A binder for this site on a MerR-like DNA binding protein from Microbacterium faces a mixed chemical problem. The surface is mostly helical and rich in leucine, valine and isoleucine, with charged side chains among and around them. Covering the oily parts means shutting out water, while the charges need either water or a partner.

The target sequence is: MTSRHLPVRIARVDLKAAAVAAGIHPDTLRKFVDLGLVTAHTDRTGSLWFARTVPDRVHTIVRLHSDLAVNYAGIALVLDLLARIEQLEQQRPIRLEGDTSWT

The starting design, a 69-residue minibinder, is: SKEEREQQIRALRQFIKNAEKKIESTKAELKYLEETGAGSEEKKRELRDKLKELRELKSKAKRALKYLQ

Folding the sequences together gives this model.
């Protein structure tokens, strides 16, 4: 046994499979796509697919909605802003010296 | 636009306020479990993980708010 792990295959899942994996109704997942909370990708045939990270993303969205009493449109706005700021900070070297707590 | 920026600021302020409330209630729950010995170690770990996540989100939201103001 010289391998430390099995090869990880990146699997594409359709809307129904992604919704099942995330524990939500397909209509709810469609709503999250429409709000920009979850990214749906289109293959060359025009079929939608979702990354394996979608269940974790959905769990975060649902938890924020439940815990913080913020509607999904509000969550979408805030998460979009946080992602945009994080991207800008990566493009602009604003990293503070000695700050290694970011993960 | 100015209207869009003001909407973004309001959304961030509400998000931060609600995150602060949840952080405080989660801290109180964890403190209760630690002081009484109630609750499993798994439950306490879940609460500590939730606190870490909420504090990170609040910190990011505060930075975003600073950029917009």
């Amino acid at each position: 046994m010289t391998s430390r792990h099995l090869p990880v295959r990146i699997a594409r899942v359709d809307l129904k499979a992604a919704a099942v994996a995330a524990g939500i109704h397909p209509d709810t997942l469609r709503k999250f796509v429409d709000l920009g909370l979850v990214t749906a990708h289109t293959d060359r045939t025009g079929s939608l697919w979702f990354a394996r990270t979608v269940p974790d993303r959905v769990h975060t969205i649902v938890r924020l909605h439940s815990d913080l009493a913020v509607n999904y449109a509000g969550i979408a706005l805030v998460l979009d802003l946080l992602a945009r700021i994080e991207q800008l900070e990566q493009q602009r070297p604003i990293r503070l010296e000695g700050d290694t707590s970011w993960t | 636009s100015k209207e869009e920026r003001e909407q973004q600021i309001r959304a961030l302020r509400q998000f931060i306020k609600n995150a602060e409330k949840k952080i405080e209630s989660t801290k109180a729950e964890l403190k209760y479990l630690e002081e009484t010995g109630a609750g499993s170690e798994e439950k306490k770990r879940e609460l500590r993980d939730k606190l870490k996540e909420l504090r990170e989100l609040k910190s990011k939201a505060k930075r975003a708010l600073k950029y917009l103001q």

All structures and outcomes here come from computation, and none has been checked at the bench. The binder meets the target with two helices. Each step makes one or more replacements in the parent sequence, meaning the best binder so far, and is judged against it.

Problem: Are A11->I, F15->W and Y67->M together likely to harm binding?

Solution: Yes, they are predicted to be very harmful. On the binder's first helix, I11 keeps alanine's contact with target L77 and adds G74 and V78, while W15 adds target I75 to phenylalanine's L68 and V78. On the second helix, M67 still lies against target I85 but lacks the tyrosine hydroxyl, and the hydrogen bond to target R92 disappears. The binder also shifts, perhaps to accommodate the extra bulk. Touching more residues need not mean fitting better, and the parent sequence stays.

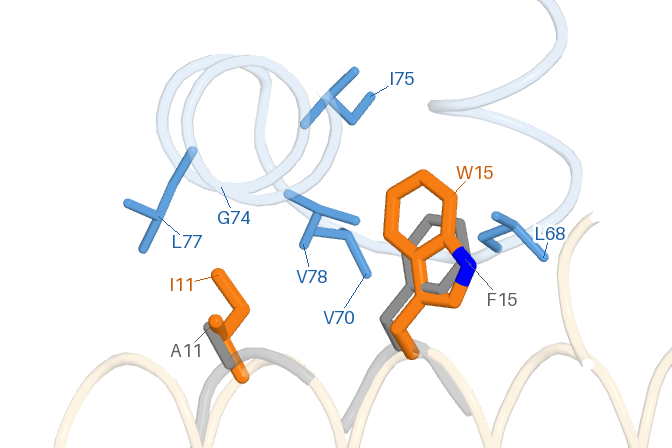
F15->W and A11->I near target L68, G74, I75, L77 and V78, with old side chains in gray, new ones in orange and target residues in blue. These views use one predicted model apiece and draw its polar contacts as dashes; the text goes by what most predictions agree on, which may be fewer bonds.

Problem: Is A64->Q likely to make the binder stickier toward the target?

Solution: No, likely much less sticky. Binder A64, on the second helix, only grazes target L82 and I85, whereas glutamine presses against L81 and I85. A plausible cost is pushing a longer side chain with a polar amide among hydrocarbons that offer it no hydrogen bonds. Alanine stays.

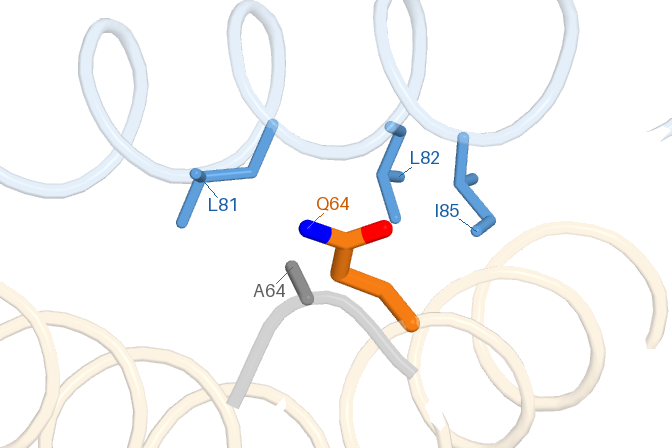
A64->Q beside target L81, L82 and I85.

Problem: Is the combination of N18->I, A61->T and R63->E an upgrade?

Solution: No, it is a large predicted downgrade, with no reliable placement on the target. In the parent sequence, binder N18 rests on target L68 and hydrogen-bonds to its backbone, which an isoleucine side chain cannot do. Binder A61 lightly touches target L82. Binder R63 forms a salt bridge with target E89, so glutamate there would exchange attraction for repulsion. Any of these could contribute, and none is kept.

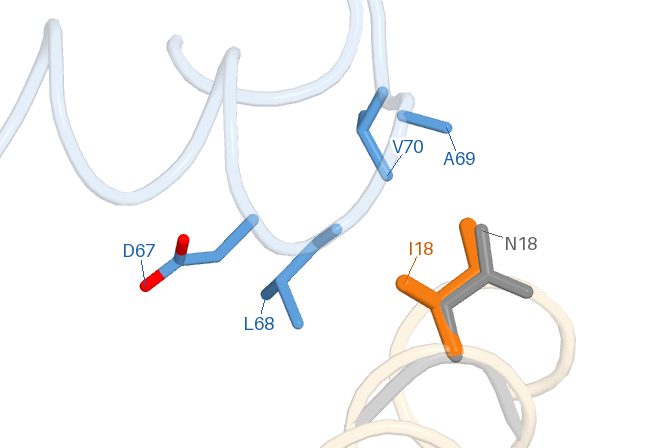
N18->I near target D67, L68, A69 and V70, with the variant overlaid on the earlier design's pose.

Problem: Is the variant with K22->G, K50->G and E53->L a stronger binder?

Solution: No, it is predicted to be far weaker, and its position on the target becomes uncertain. Binder K22 and K50, one from each helix, normally pair with target D67, while binder E53 pairs with the target's R63. The replacements remove all these charge partners, and glycine also tends to loosen helices. Either effect could explain the result, so no single residue can be blamed.

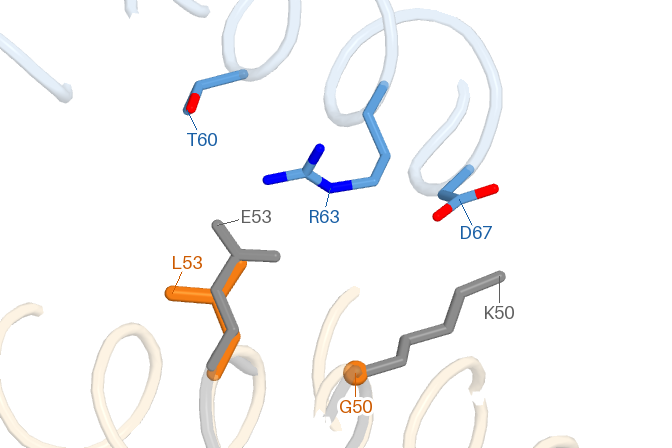
E53->L and K50->G near target T60, R63 and D67, with the variant overlaid on the earlier design's pose.

Problem: What do L12->I, E53->K and A61->K do to the strength of the complex?

Solution: They are predicted to weaken it greatly, leaving no trustworthy binding arrangement. Binder L12 normally nestles against target V78 and L81, and isoleucine branches closer to the backbone. K53 would face the target's R63 with a like charge, and K61 would put a long, charged side chain near oily target L82. These are all reasonable suspects, but the step cannot separate them.

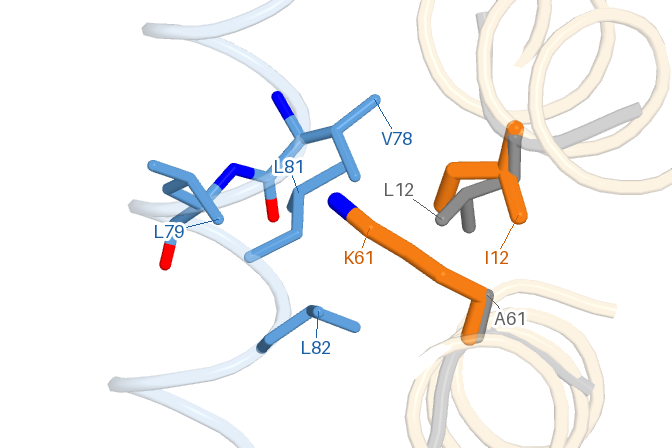
L12->I and A61->K near target V78, L79, L81 and L82, with the variant overlaid on the earlier design's pose.

Problem: Is Q7->V likely to be harmful to binding?

Solution: No, likely neutral. Near the start of the first helix, glutamine and valine alike just brush target L77. Making so marginal a contact more hydrophobic seems to buy nothing, and Q7 remains.

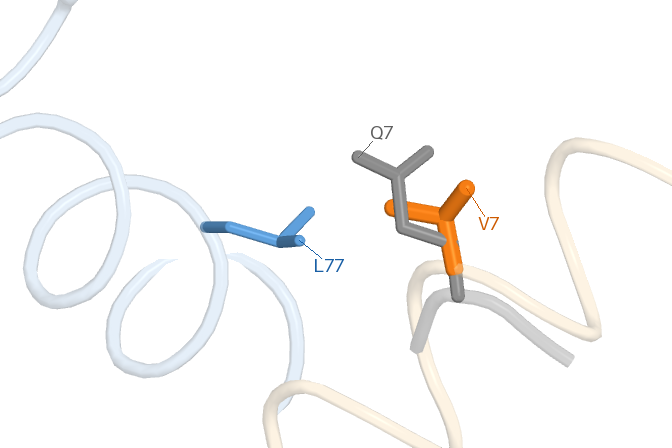
Q7->V beside target L77.

Problem: Are R45->Q, A64->S and K66->A likely to make the binder stickier?

Solution: Yes, likely stickier. All are on the second helix, where positions 45 and 66 have no lasting target contact before or after. S64 settles against target I85, which alanine only grazed, and binder Y67 gains a contact with target L88. Serine may be small enough to fit where glutamine was costly, but the replacements also remove two positive charges, and the credit cannot be divided. All three enter the parent sequence.

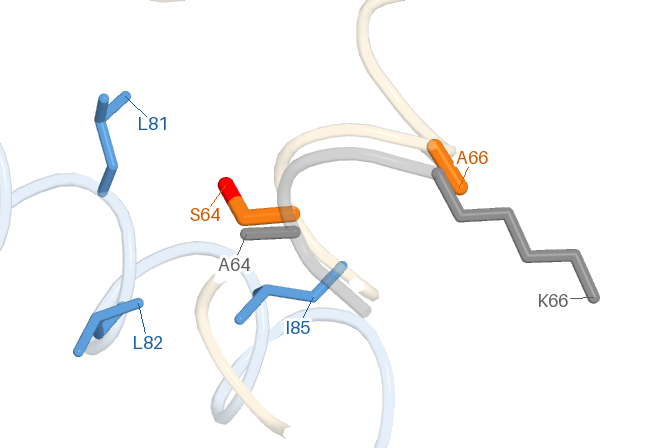
A64->S and K66->A, shown with target L81, L82 and I85.

Problem: Is E20->K an upgrade?

Solution: No, it is predicted to be more of a sidegrade. Neither side chain at this first-helix position holds a contact with the target, which probably explains why even a charge reversal matters so little. E20 stays.

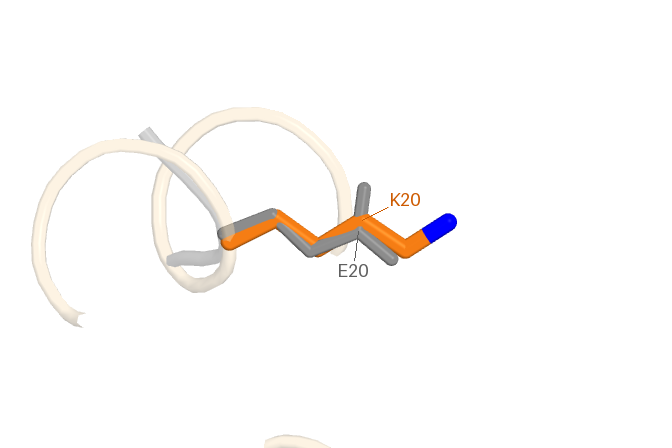
E20->K, with no target residue close enough to be drawn.

Problem: Is the A19->G variant a stronger binder?

Solution: No, it is expected to bind about as well. Position 19 on the first helix skims target L68 with or without its methyl group, and binder Q8 picks up a contact with target L77. Neither difference brings a clear benefit, so alanine is retained.

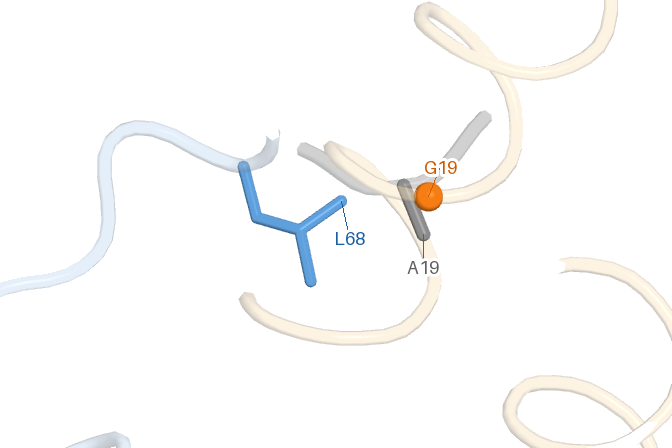
A19->G beside target L68.

Problem: What does N18->W do to the strength of the complex?

Solution: It sharply weakens the modelled complex, and no dependable pose emerges. This time position 18 changes alone. Asparagine's compact amide hydrogen-bonds to the backbone of target L68, beside a short loop. Tryptophan probably cannot reproduce that geometry and may crowd the site. The loss of this bond would also fit the earlier variant containing isoleucine here.

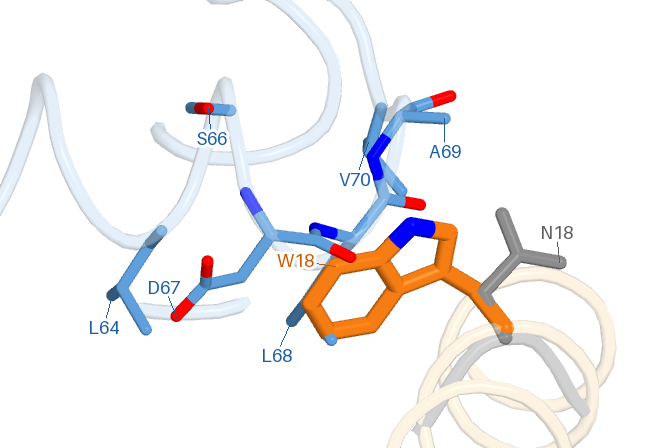
N18->W near target L64, D67, L68, A69 and V70, with the variant overlaid on the earlier design's pose.

Problem: Are Q7->R, L12->V and R63->I likely to harm binding?

Solution: Yes, likely by a wide margin. Binder R7 loses glutamine's faint contact with target L77. The shorter V12 scarcely reaches target V78 and L81, whereas leucine sat firmly on L81. Binder I63 merely brushes target I85 and E89, giving up arginine's salt bridge, and another bridge, from binder K60 to target E86, also goes. Looser packing and lost charge pairs may both matter, and the parent sequence is unchanged.

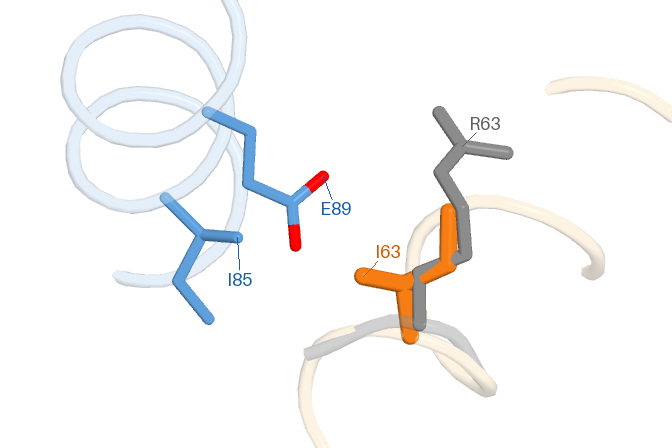
R63->I beside target I85 and E89.

Problem: Is L57->F likely to make the binder stickier toward the target?

Solution: Yes, it is predicted to be stickier. In the current parent sequence, this second-helix leucine only just reaches target L64 and L82. Phenylalanine lies snugly against both and extends to target T60 and L79. Its broad ring appears to fill a largely hydrophobic space that leucine left partly empty. Binder R63 packs less closely with target E89 but keeps the salt bridge. F57 is carried forward.

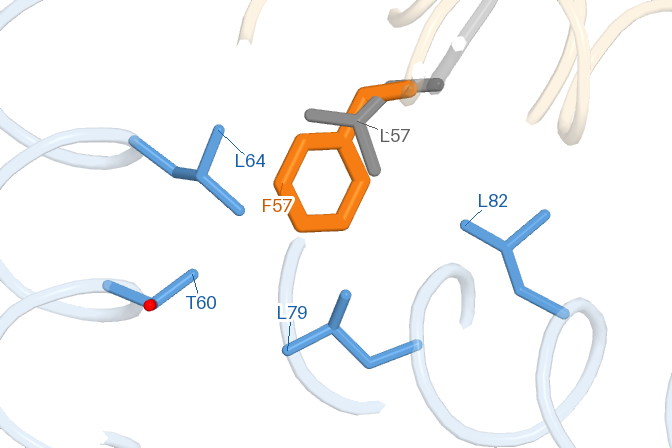
L57->F among target T60, L64, L79 and L82.

Problem: Do E6->Q, Q14->E and E20->K amount to an upgrade?

Solution: No, the prediction is a sidegrade. These first-helix positions make no steady contact with the target in either form. Rearranging charge away from the interface again seems to have little effect, and the replacements are left behind.

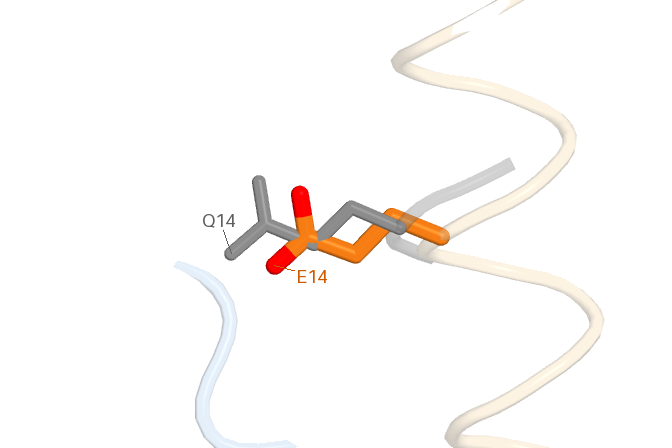
Q14->E, with no target residue near enough to appear.

Problem: Is the variant with F15->L, L54->A and A61->S a stronger binder?

Solution: No, it is predicted to be much weaker, with no convincing pose. Binder F15 normally spans target L68 and V78, while binder L54 and A61 lightly touch target L68 and L82, respectively. The replacements shrink two hydrophobic side chains and make another polar. F15 has the firmest contacts to lose, although this combination does not isolate its role.

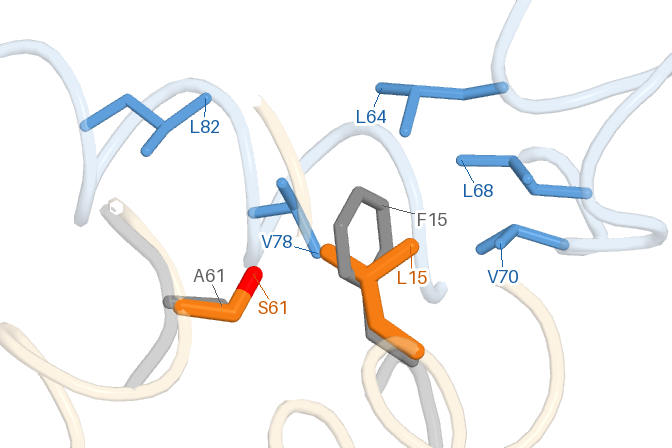
F15->L and A61->S near target L64, L68, V70, V78 and L82.

Problem: What does F15->V do to the strength of the complex?

Solution: It is predicted to weaken it severely, and the binder can no longer be placed reliably. With nothing else changed, the loss traces to position 15. Valine is hydrophobic, but probably too short to cover target L68 and V78 as the ring does. F15 stays.

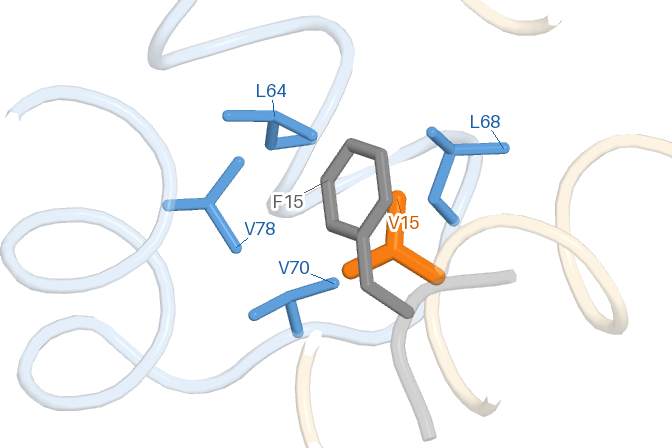
F15->V near target L64, L68, V70 and V78.

Problem: Is A38->P likely to be harmful to binding?

Solution: No, the expected effect is neutral. Position 38 lies in the loop between the binder's helices, and neither residue has a lasting contact with the target. Loops often accommodate proline's rigid backbone, but without a gain it is not adopted.

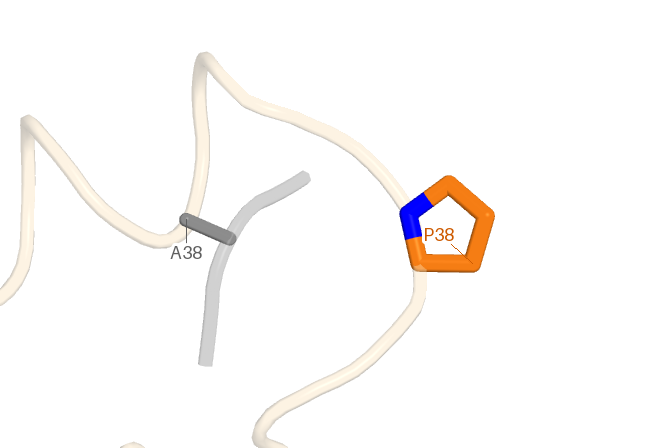
A38->P, with the old binder overlaid on the new pose and no target residue close enough to be drawn.

Problem: Are N18->W, R63->N and S64->V likely to make the binder stickier?

Solution: No, likely far less sticky, and the binding arrangement is unresolved. Binder N63 lacks the charge that paired arginine with target E89, and V64 adds branching where serine lightly touches target L81, L82 and I85. However, replacing N18, the hydrogen-bond partner of target L68, with tryptophan was already very damaging alone. This step therefore says little about the other two positions.

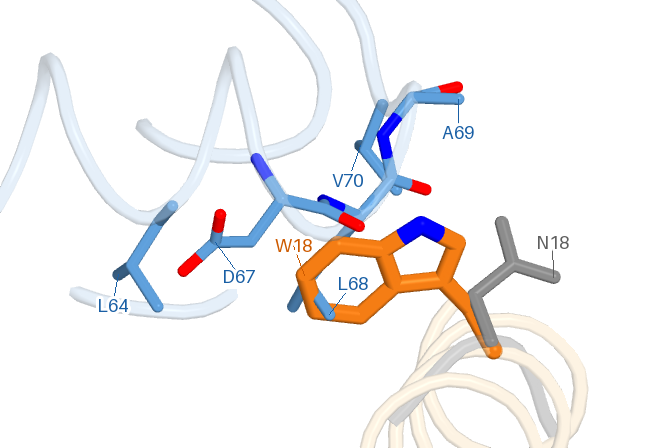
N18->W near target L64, D67, L68, A69 and V70, with the variant laid over the earlier design's pose.

Problem: Is F15->M an upgrade?

Solution: No, it is a major predicted downgrade, again without a credible pose. Methionine is oily and has more reach than valine, but it is flexible and narrow. The patch around target L68 and V78 seems to need a particular shape as well as hydrophobicity, so phenylalanine remains.

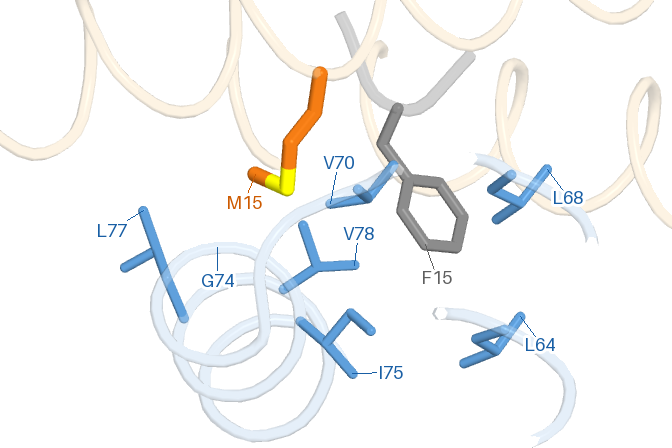
F15->M near target L64, L68, V70, I75 and V78.

Problem: Is the variant with Q7->M, F15->Y and A19->L a stronger binder?

Solution: No, the prediction is a far weaker binder with no well-defined placement. Binder Q7 now rests on target L77, and methionine changes that contact's chemistry. Y15 keeps the ring that meets target L68 and V78 but adds a hydroxyl in oily surroundings, while L19 adds bulk where alanine skims L68. Crowding or a buried polar group could be responsible, though neither is tested alone. The parent sequence stands.

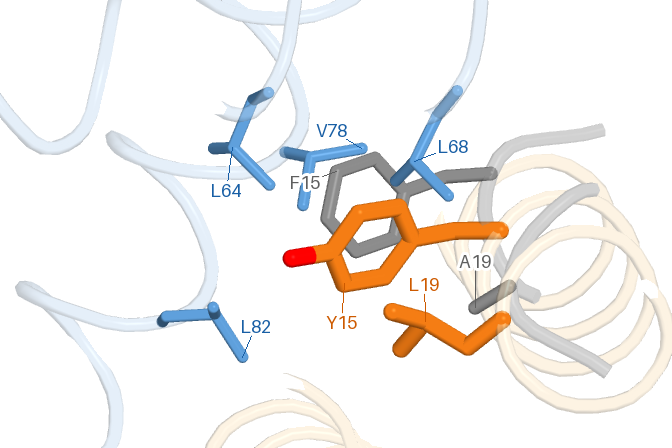
F15->Y and A19->L near target L64, L68, V78 and L82.

The best design overall carries R45->Q, L57->F, A64->S and K66->A. It is predicted to be far better than the start, and its interface is modelled with confidence.

Its sequence is: SKEEREQQIRALRQFIKNAEKKIESTKAELKYLEETGAGSEEKKQELRDKLKELREFKSKAKRSLAYLQ

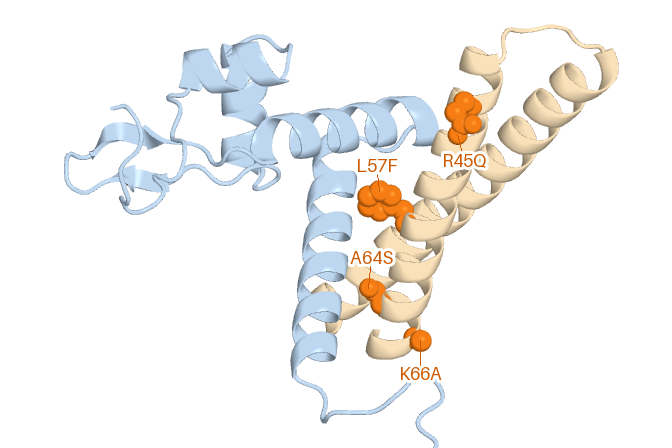
The whole final complex, with the target in pale blue, the binder in pale orange and side chains that differ from the start as orange spheres.

The predictions favor closely fitted hydrophobic side chains across this target's oily surface. Binder F15 covers target L68 and V78, and every variant that replaces it fares much worse, although only valine and methionine are tried alone. Binder F57 fills the space by target T60, L64, L79 and L82, and is the one replacement shown to help by itself. Around these rings, binder A11 and Q7 meet target L77, L12 meets V78 and L81, Q8 meets L81, K60 meets L82, and Y67 meets I85 and L88. Position 64 appears best kept small, as alanine or serine.

The polar parts of the site seem to want matched partners. The predictions favor asparagine at binder position 18 for the backbone of target L68. They also favor keeping binder K22 and K50 by target D67, binder E53 opposite the target's R63, and binder R63 opposite target E89, though the evidence for these charges comes only from combined replacements. The changes to avoid are reshaping F15, putting a bulky ring at 18 or a long polar side chain at 64, and stripping or reversing the paired charges. The replacements tried at binder positions 6, 14, 20 and 38, away from the target, are tolerated but offer little predicted gain.